The target is a DUF2170 domain-containing protein from Xanthomonadales.

Target sequence: MTGRDTRELHRQLDKRYADTNDITVELIDEAEPVINLTLHAYGDMQVQVAASSSQIAVSTVLVDAELVRDRSGFNDACMRINPINPLSNLGLTQIGGRDTYIVFGELSTQASMDELDEELQALALNTLDAAETLKTHFL

Starting binder sequence: MSKYTASKILRKFLDELAVEADANPDEVEEETYTLELGDITYEVLAYKKDGEVHIRVITRKKDTGRVFLQIYLVENGRIRPLLFLADPPEDLLN

Structure prediction before any mutation:
């Protein structure tokens, strides 16, 4: 059901952004489909969207953990930023077997396209703010 | 040229570079490719680091003066993001 839900979400996003030229929508159709969005207003930031049975997840890669100079200090900084971020937060996850810091958010499976658009805008701004605030920890 | 069109030209270039680099990783030469597409300049550099192939993209927007730095990992003939920065410190652009 989740793969079908992501494909249905892709149709909705493709329709929503078809005429704007601000966002490119692409379906990565593999064993588990994922939607990739390119946010042209934000330097071609790559944002991944997928639906599961419990939520719509939205995320973007901030920095691979191997590029972070002091992970303990970086983690503390992330934790302090998170309570003040609107609608999306910093996290550490595994992507392709690599520790990767992401900015991510979750929405109800019932979220409207307007709610998802609002989430995408907030996530993009939070990613820019995180990069600025945390840049002294990057190599 | 629109940002949309420039971005798609860049993406096609990166995808082709990733396929080539994945097929022949020992033949990756550290050459900078410059794509001047209207008000946007992309500086693309493929390089090896710790046995991996990385692609660094510096995007310069002439109209706003904004600069973006992105690094991708080449894996299985595809790119995967490793870093995204807006208006990065100058020493990261060298």
């Amino acid at each position: 059901m989740t793969g079908r839900d992501t494909r249905e979400l892709h149709r909705q996003l493709d329709k929503r952004y078809a005429d704007t030229n601000d966002i490119t929508v692409e379906l990565i159709d593999e064993a588990e489909p994922v939607i990739n969005l390119t946010l042209h207003a934000y330097g071609d930031m790559q944002v991944q969207v997928a639906a599961s049975s419990s939520q719509i997840a939205v995320s973007t890669v901030l920095v691979d953990a191997e590029l972070v100079r002091d992970r303990s200090g970086f983690n503390d900084a992330c934790m302090r930023i998170n309570p003040i971020n609107p609608l999306s937060n910093l996290g550490l996850t595994q992507i392709g077997g690599r520790d990767t810091y992401i900015v991510f958010g979750e929405l109800s499976t019932q979220a409207s396209m307007d709610e998802l658009d609002e989430e995408l805008q907030a996530l993009a701004l939070n990613t820019l703010d995180a990069a600025e605030t945390l840049k002294t920890h990057f190599l | 040229m629109s940002k949309y069109t420039a971005s798609k030209i860049l993406r096609k270039f990166l995808d082709e570079l990733a396929v080539e680099a994945d097929a022949n990783p020992d033949e990756v030469e550290e050459e900078t490719y410059t794509l001047e597409l209207g008000d946007i300049t992309y500086e693309v550099l493929a390089y090896k680091k710790d046995g991996e192939v990385h692609i660094r993209v510096i995007t310069r927007k002439k109209d706003t003066g904004r600069v973006f730095l992105q690094i991708y990992l080449v894996e299985n003939g595809r790119i995967r993001p490793l870093l995204f920065l807006a208006d990065p410190p100058e020493d990261l652009l060298n």

All structures, and all effects of mutations on binding, are computed rather than measured.

## Variant 1: Y4E/L73S

In the starting binder, Y4 on helix 1 rests against target N21 and H40, while L73 on strand 4 grazes target R98. Y4E/L73S is expected to hurt binding greatly, so the parent sequence stays. E4 keeps N21 but loses H40, and S73 still grazes R98. Trading a ring for a negative charge against an acidic target may be the cost, though L73S could contribute.

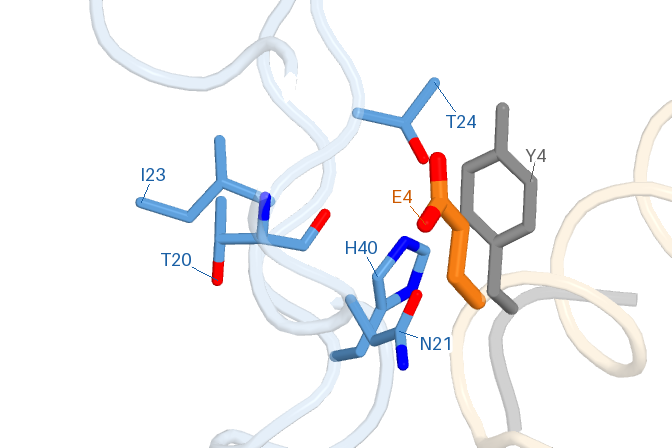
Y4E near target N21 and H40, with the old side chain gray, the new one orange and target residues blue. Each close-up shows one of several predicted models, with close polar atoms joined by dashes; only those that persist from model to model count as bonds in the text.

## Variant 2: F68L/E75L

Both mutations lie on binder strand 4, where F68 lies against target Y42 and G43 and E75 has no lasting partner. The pair is computed to be strongly unfavorable and is dropped. The binder can no longer be placed reliably, so its new contacts are unknown. Leucine may be a poor substitute for a flat ring on this surface.

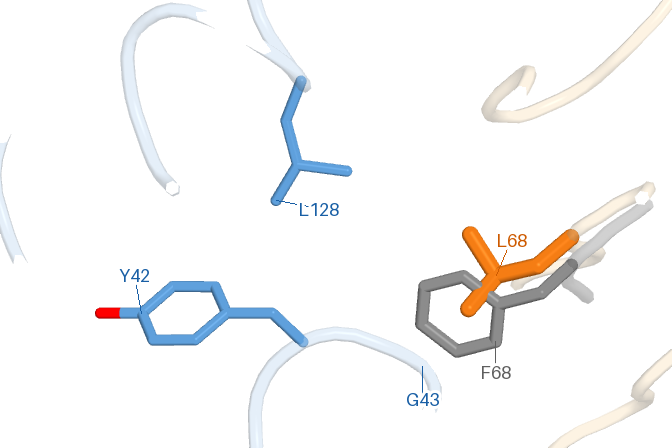
F68L beside target Y42, G43 and L128.

## Variant 3: S7V/R11M

On binder helix 1, S7 hydrogen-bonds to target D44, and R11 forms a salt bridge with target E26. S7V/R11M is expected to hurt severely and is not kept. No dependable model of the complex emerges. Neither new side chain can make those polar interactions, which suggests that at least one of them matters.

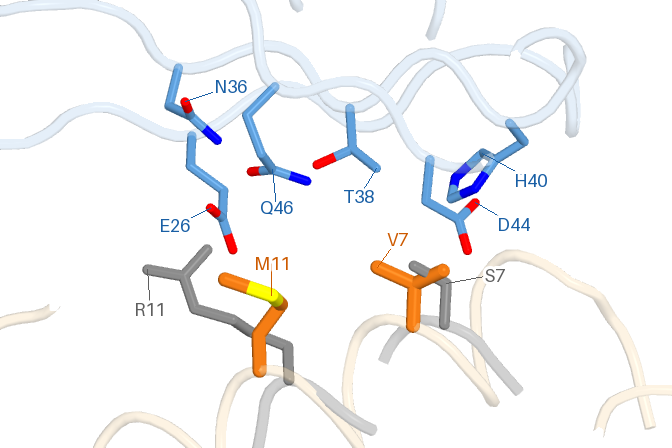
S7V/R11M near target E26, H40 and D44.

## Variant 4: D50G/L85M

Binder D50 sits in a loop without a stable target contact, and L85 on strand 5 meets target A131 and F138. D50G/L85M is computed to be favorable and becomes the parent sequence. M85 touches target A131, K135 and L139, while G50 remains unengaged. Flexible methionine may fit the end of the target helix better, or glycine may ease the binder loop.

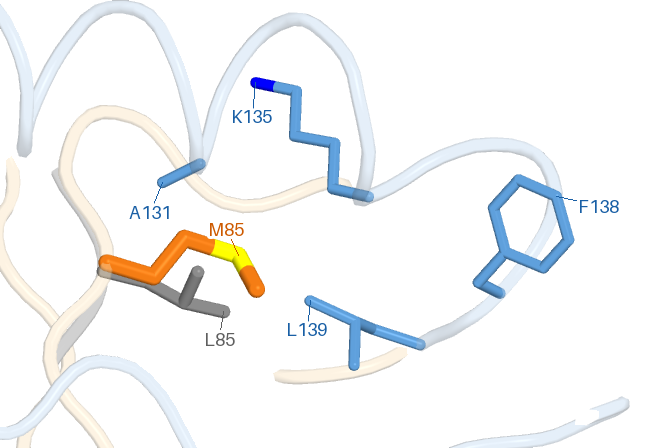
L85M among target A131, K135, F138 and L139.

## Variant 5: Y4K/K61F

Binder Y4 leans on target N21 and H40, and K61 on strand 3 brushes H40. Y4K/K61F is expected to help, and both mutations join the parent sequence. K4 preserves tyrosine's partners, and F61 lightly touches target H40, A41 and G43. Elsewhere, binder Q70 gains a hydrogen bond to the target G43 backbone, and binder F84 reaches target Y42. Lysine may offer both packing and a charge suited to an acidic target, but its share cannot be separated from that of F61.

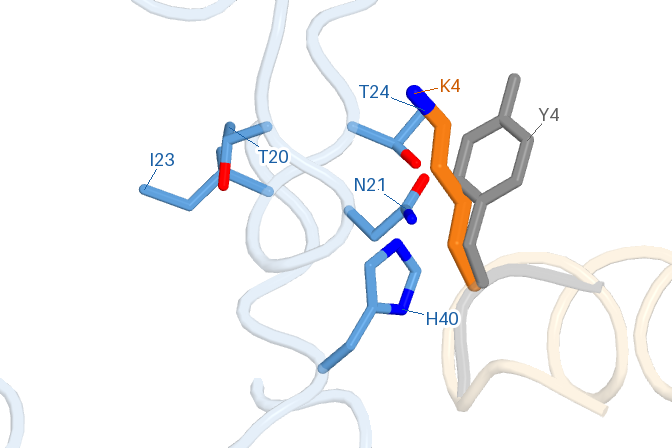
Y4K near target T20, N21 and H40.

## Variant 6: K3R/Q70R

Binder K3 on helix 1 contacts target H40, and Q70 on strand 4 hydrogen-bonds to the backbone of target G43 and D44. K3R/Q70R is computed to be neutral, leaving the parent sequence in place. R3 retains H40, and R70 keeps the G43 bond but swaps the D44 backbone bond for packing and a salt bridge. The exchange may be roughly even.

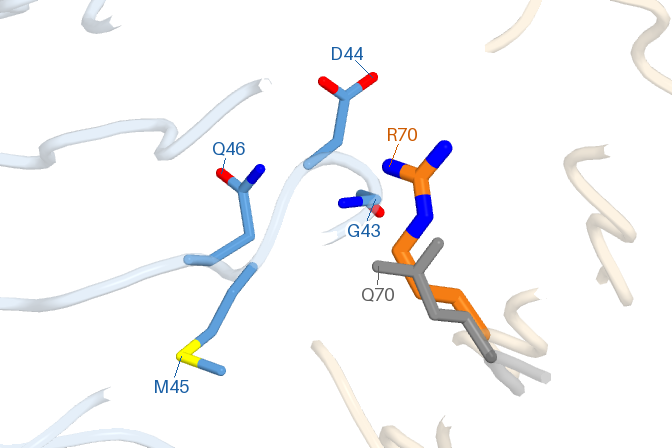
Q70R alongside target G43, D44, M45 and Q46.

## Variant 7: K8Q/R80Q

Binder K8 on helix 1 has no consistent partner, while R80 on strand 5 lies near the like charge of target R98. K8Q/R80Q is expected neither to help nor to hurt, and is not adopted. Neither glutamine engages the target. The repulsion between the arginines is probably minor, perhaps because water screens it.

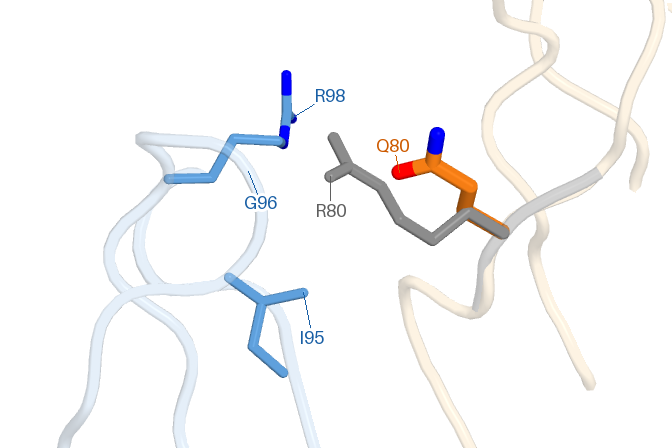
R80Q near target I95, G96 and R98.

## Variant 8: K4I/F68T

In the parent sequence, K4 sits against target N21 and H40, and F68 covers target Y42 and G43. K4I/F68T is computed to be highly unfavorable and is discarded. I4 holds the same partners as lysine, but T68 loses Y42. Together with variant 2, this points toward a need for a large ring at position 68, although losing the charge of K4 may also count.

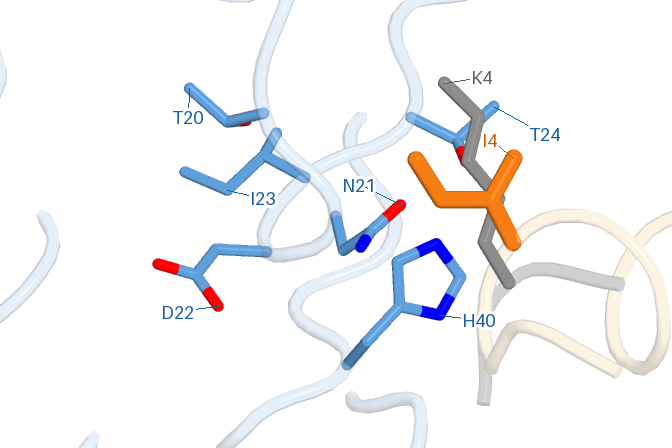
K4I near target N21, D22 and H40.

## Variant 9: L83S/L92A

Binder L83 on strand 5 nestles against target V63 and F138, and loop residue L92 touches target L139. The computed effect of L83S/L92A is negligible, and the parent sequence stands. S83 keeps only V63, A92 loses hold of the target, and binder P81 picks up target Q46. The lost hydrophobic contacts appear dispensable here, or are offset.

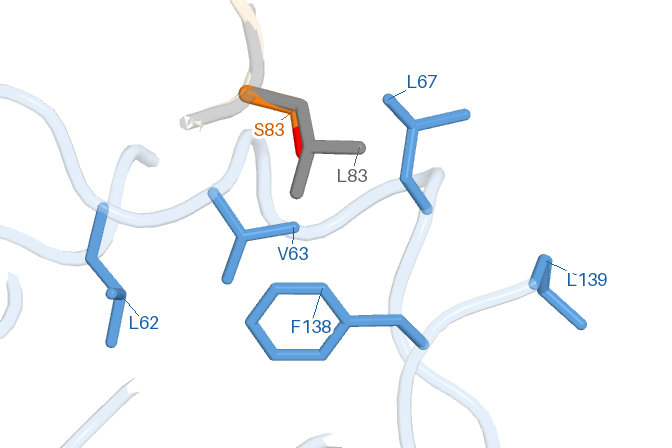
L83S beside target V63, L67 and F138.

## Variant 10: R78H/L92Q

On binder strand 5, R78 makes a salt bridge with target E30, while binder L92 meets target L139. R78H/L92Q is expected to leave binding much the same and is set aside. H78 has no stable partner, but Q92 still reaches L139. The salt bridge may contribute little, as is common for charge pairs exposed to water.

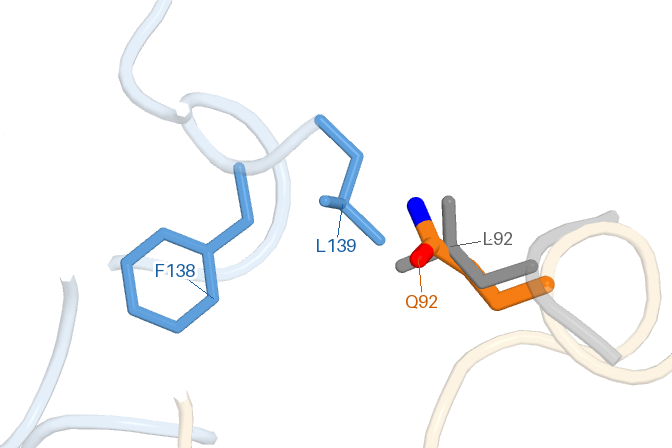
L92Q next to target F138 and L139.

## Variant 11: K3Q/L83S

Binder K3 rests on target H40, and L83 on target V63 and F138. K3Q/L83S is expected to hurt, so it is not carried forward. Q3 only skims target H40 and A41, S83 again loses F138, and binder S2 and L73 lose their packing with target N21 and R98, respectively. Since L83S is tolerated in variant 9, suspicion falls on K3Q or on the combination.

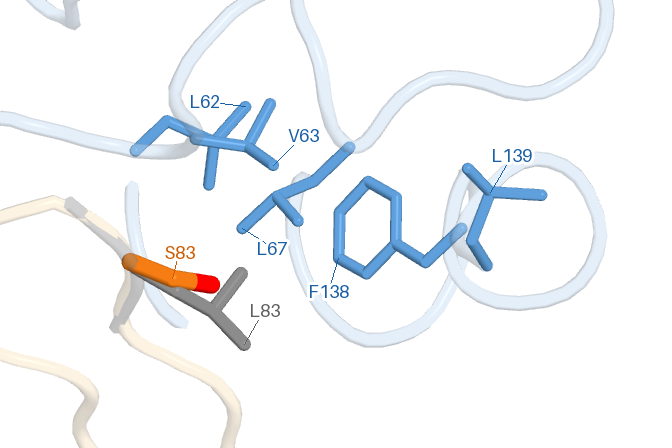
L83S with target L62, V63, F138 and L139.

## Variant 12: S2N/F68W

Near the binder's N terminus, S2 touches target N21, while binder F68 lies over target Y42 and G43. S2N/F68W is computed to be neutral and is not retained. N2 keeps N21, and W68 adds target L128 to the old ring's partners, though binder Q70 loses its G43 bond. This fits a preference for aromatics at position 68, with no evident reward for extra size.

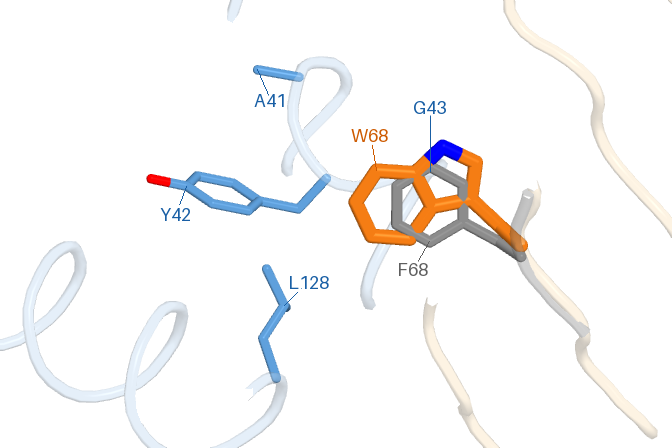
F68W beside target A41, Y42, G43 and L128.

## Variant 13: L10A/M85G

Binder L10 on helix 1 just reaches target D44, and in the current parent sequence M85 contacts target A131 and F138. Little change in binding is expected from L10A/M85G, which is not adopted. A10 is disengaged and G85 merely brushes A131, while binder L83 gains target L67. The contacts do not readily explain why losing a whole side chain costs so little.

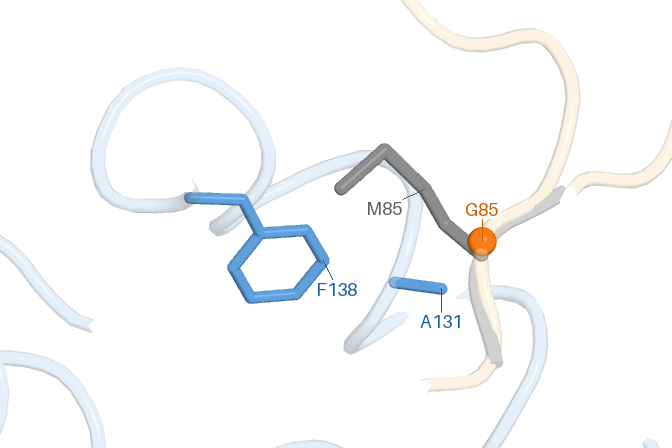
M85G opposite target A131 and F138.

## Variant 14: K4R/R66E

Binder K4 lies along target N21 and H40, and R66 on strand 4 has a glancing contact with target L128. K4R/R66E is computed to be neither favorable nor unfavorable, so the parent sequence remains. R4 keeps lysine's partners and hydrogen-bonds to the target T20 backbone, while E66 makes no lasting contact. Either long, positive side chain seems to suit position 4.

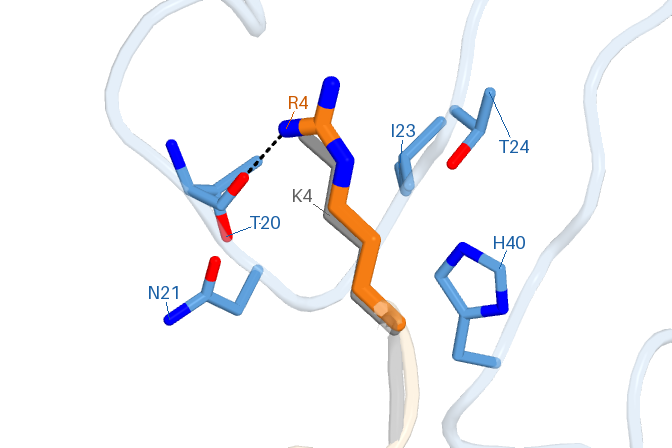
K4R near target T20, N21 and H40.

## Variant 15: L83F/M85L

Binder L83 and M85 share target F138, and also touch target V63 and A131, respectively. L83F/M85L is expected to preserve binding without improving it, and is not kept. F83 extends to target L67 and L85 matches methionine's partners, while binder F84 loses target Y42. As in variant 13, methionine looks replaceable, a caution against crediting it alone for variant 4.

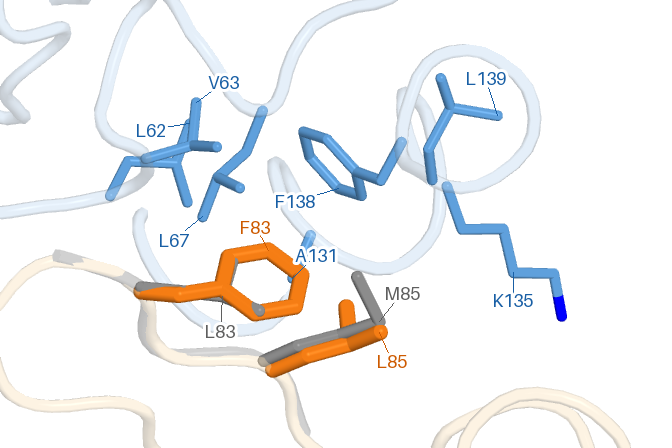
L83F/M85L among target V63, L67, A131 and F138.

## Variant 16: R80K/L82Q

On binder strand 5, R80 is close to target R98, and L82 both leans on target D64 and forms a backbone-to-backbone hydrogen bond with it. R80K/L82Q is computed to be neutral, and the parent sequence is unchanged. K80 has no regular partner, and Q82 engages D64 as leucine does. The tolerance probably arises because main-chain pairing does not require a particular side chain.

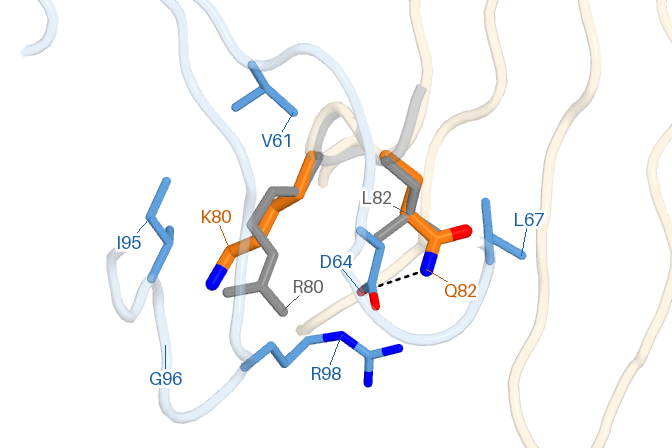
R80K/L82Q near target V61, D64, I95 and R98.

## What the predictions favor

The best design is variant 5, which carries Y4K/D50G/K61F/L85M and is predicted to bind far better than the start.

Final binder sequence: MSKKTASKILRKFLDELAVEADANPDEVEEETYTLELGDITYEVLAYKKGGEVHIRVITRFKDTGRVFLQIYLVENGRIRPLLFMADPPEDLLN

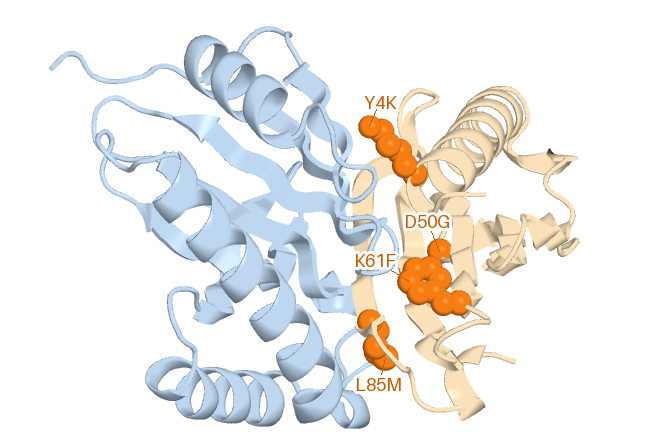
The final complex, with the target pale blue, the binder pale orange and the side chains changed by Y4K/D50G/K61F/L85M as orange spheres.

In the modelled interface, binder strand 5 pairs with a target strand through backbone bonds from L82 to target D64 and from F84 to target L62. The F84 ring sits among target Y42, M45, T127 and L128; it looks central, though no variant tests it. On binder strand 4, the predictions favor an aromatic residue at position 68 over target Y42 and G43, and accept glutamine or arginine as a hydrogen-bond donor at 70. On helix 1, they favor lysine or arginine at positions 3 and 4 near target H40, along with the polar S7 and R11. Of that last pair, only S7 has a clear contact in the final complex, with target D44.

Binder positions 78, 80, 82, 83, 85 and 92 are more forgiving in the combinations tried. Because every mutation comes paired with another, preferences at single positions remain inferences. With that limit, the predictions favor avoiding a smaller, nonaromatic residue at 68, the loss of positive charge at 3 or 4, an acidic residue at 4, and nonpolar replacements at 7 and 11 together.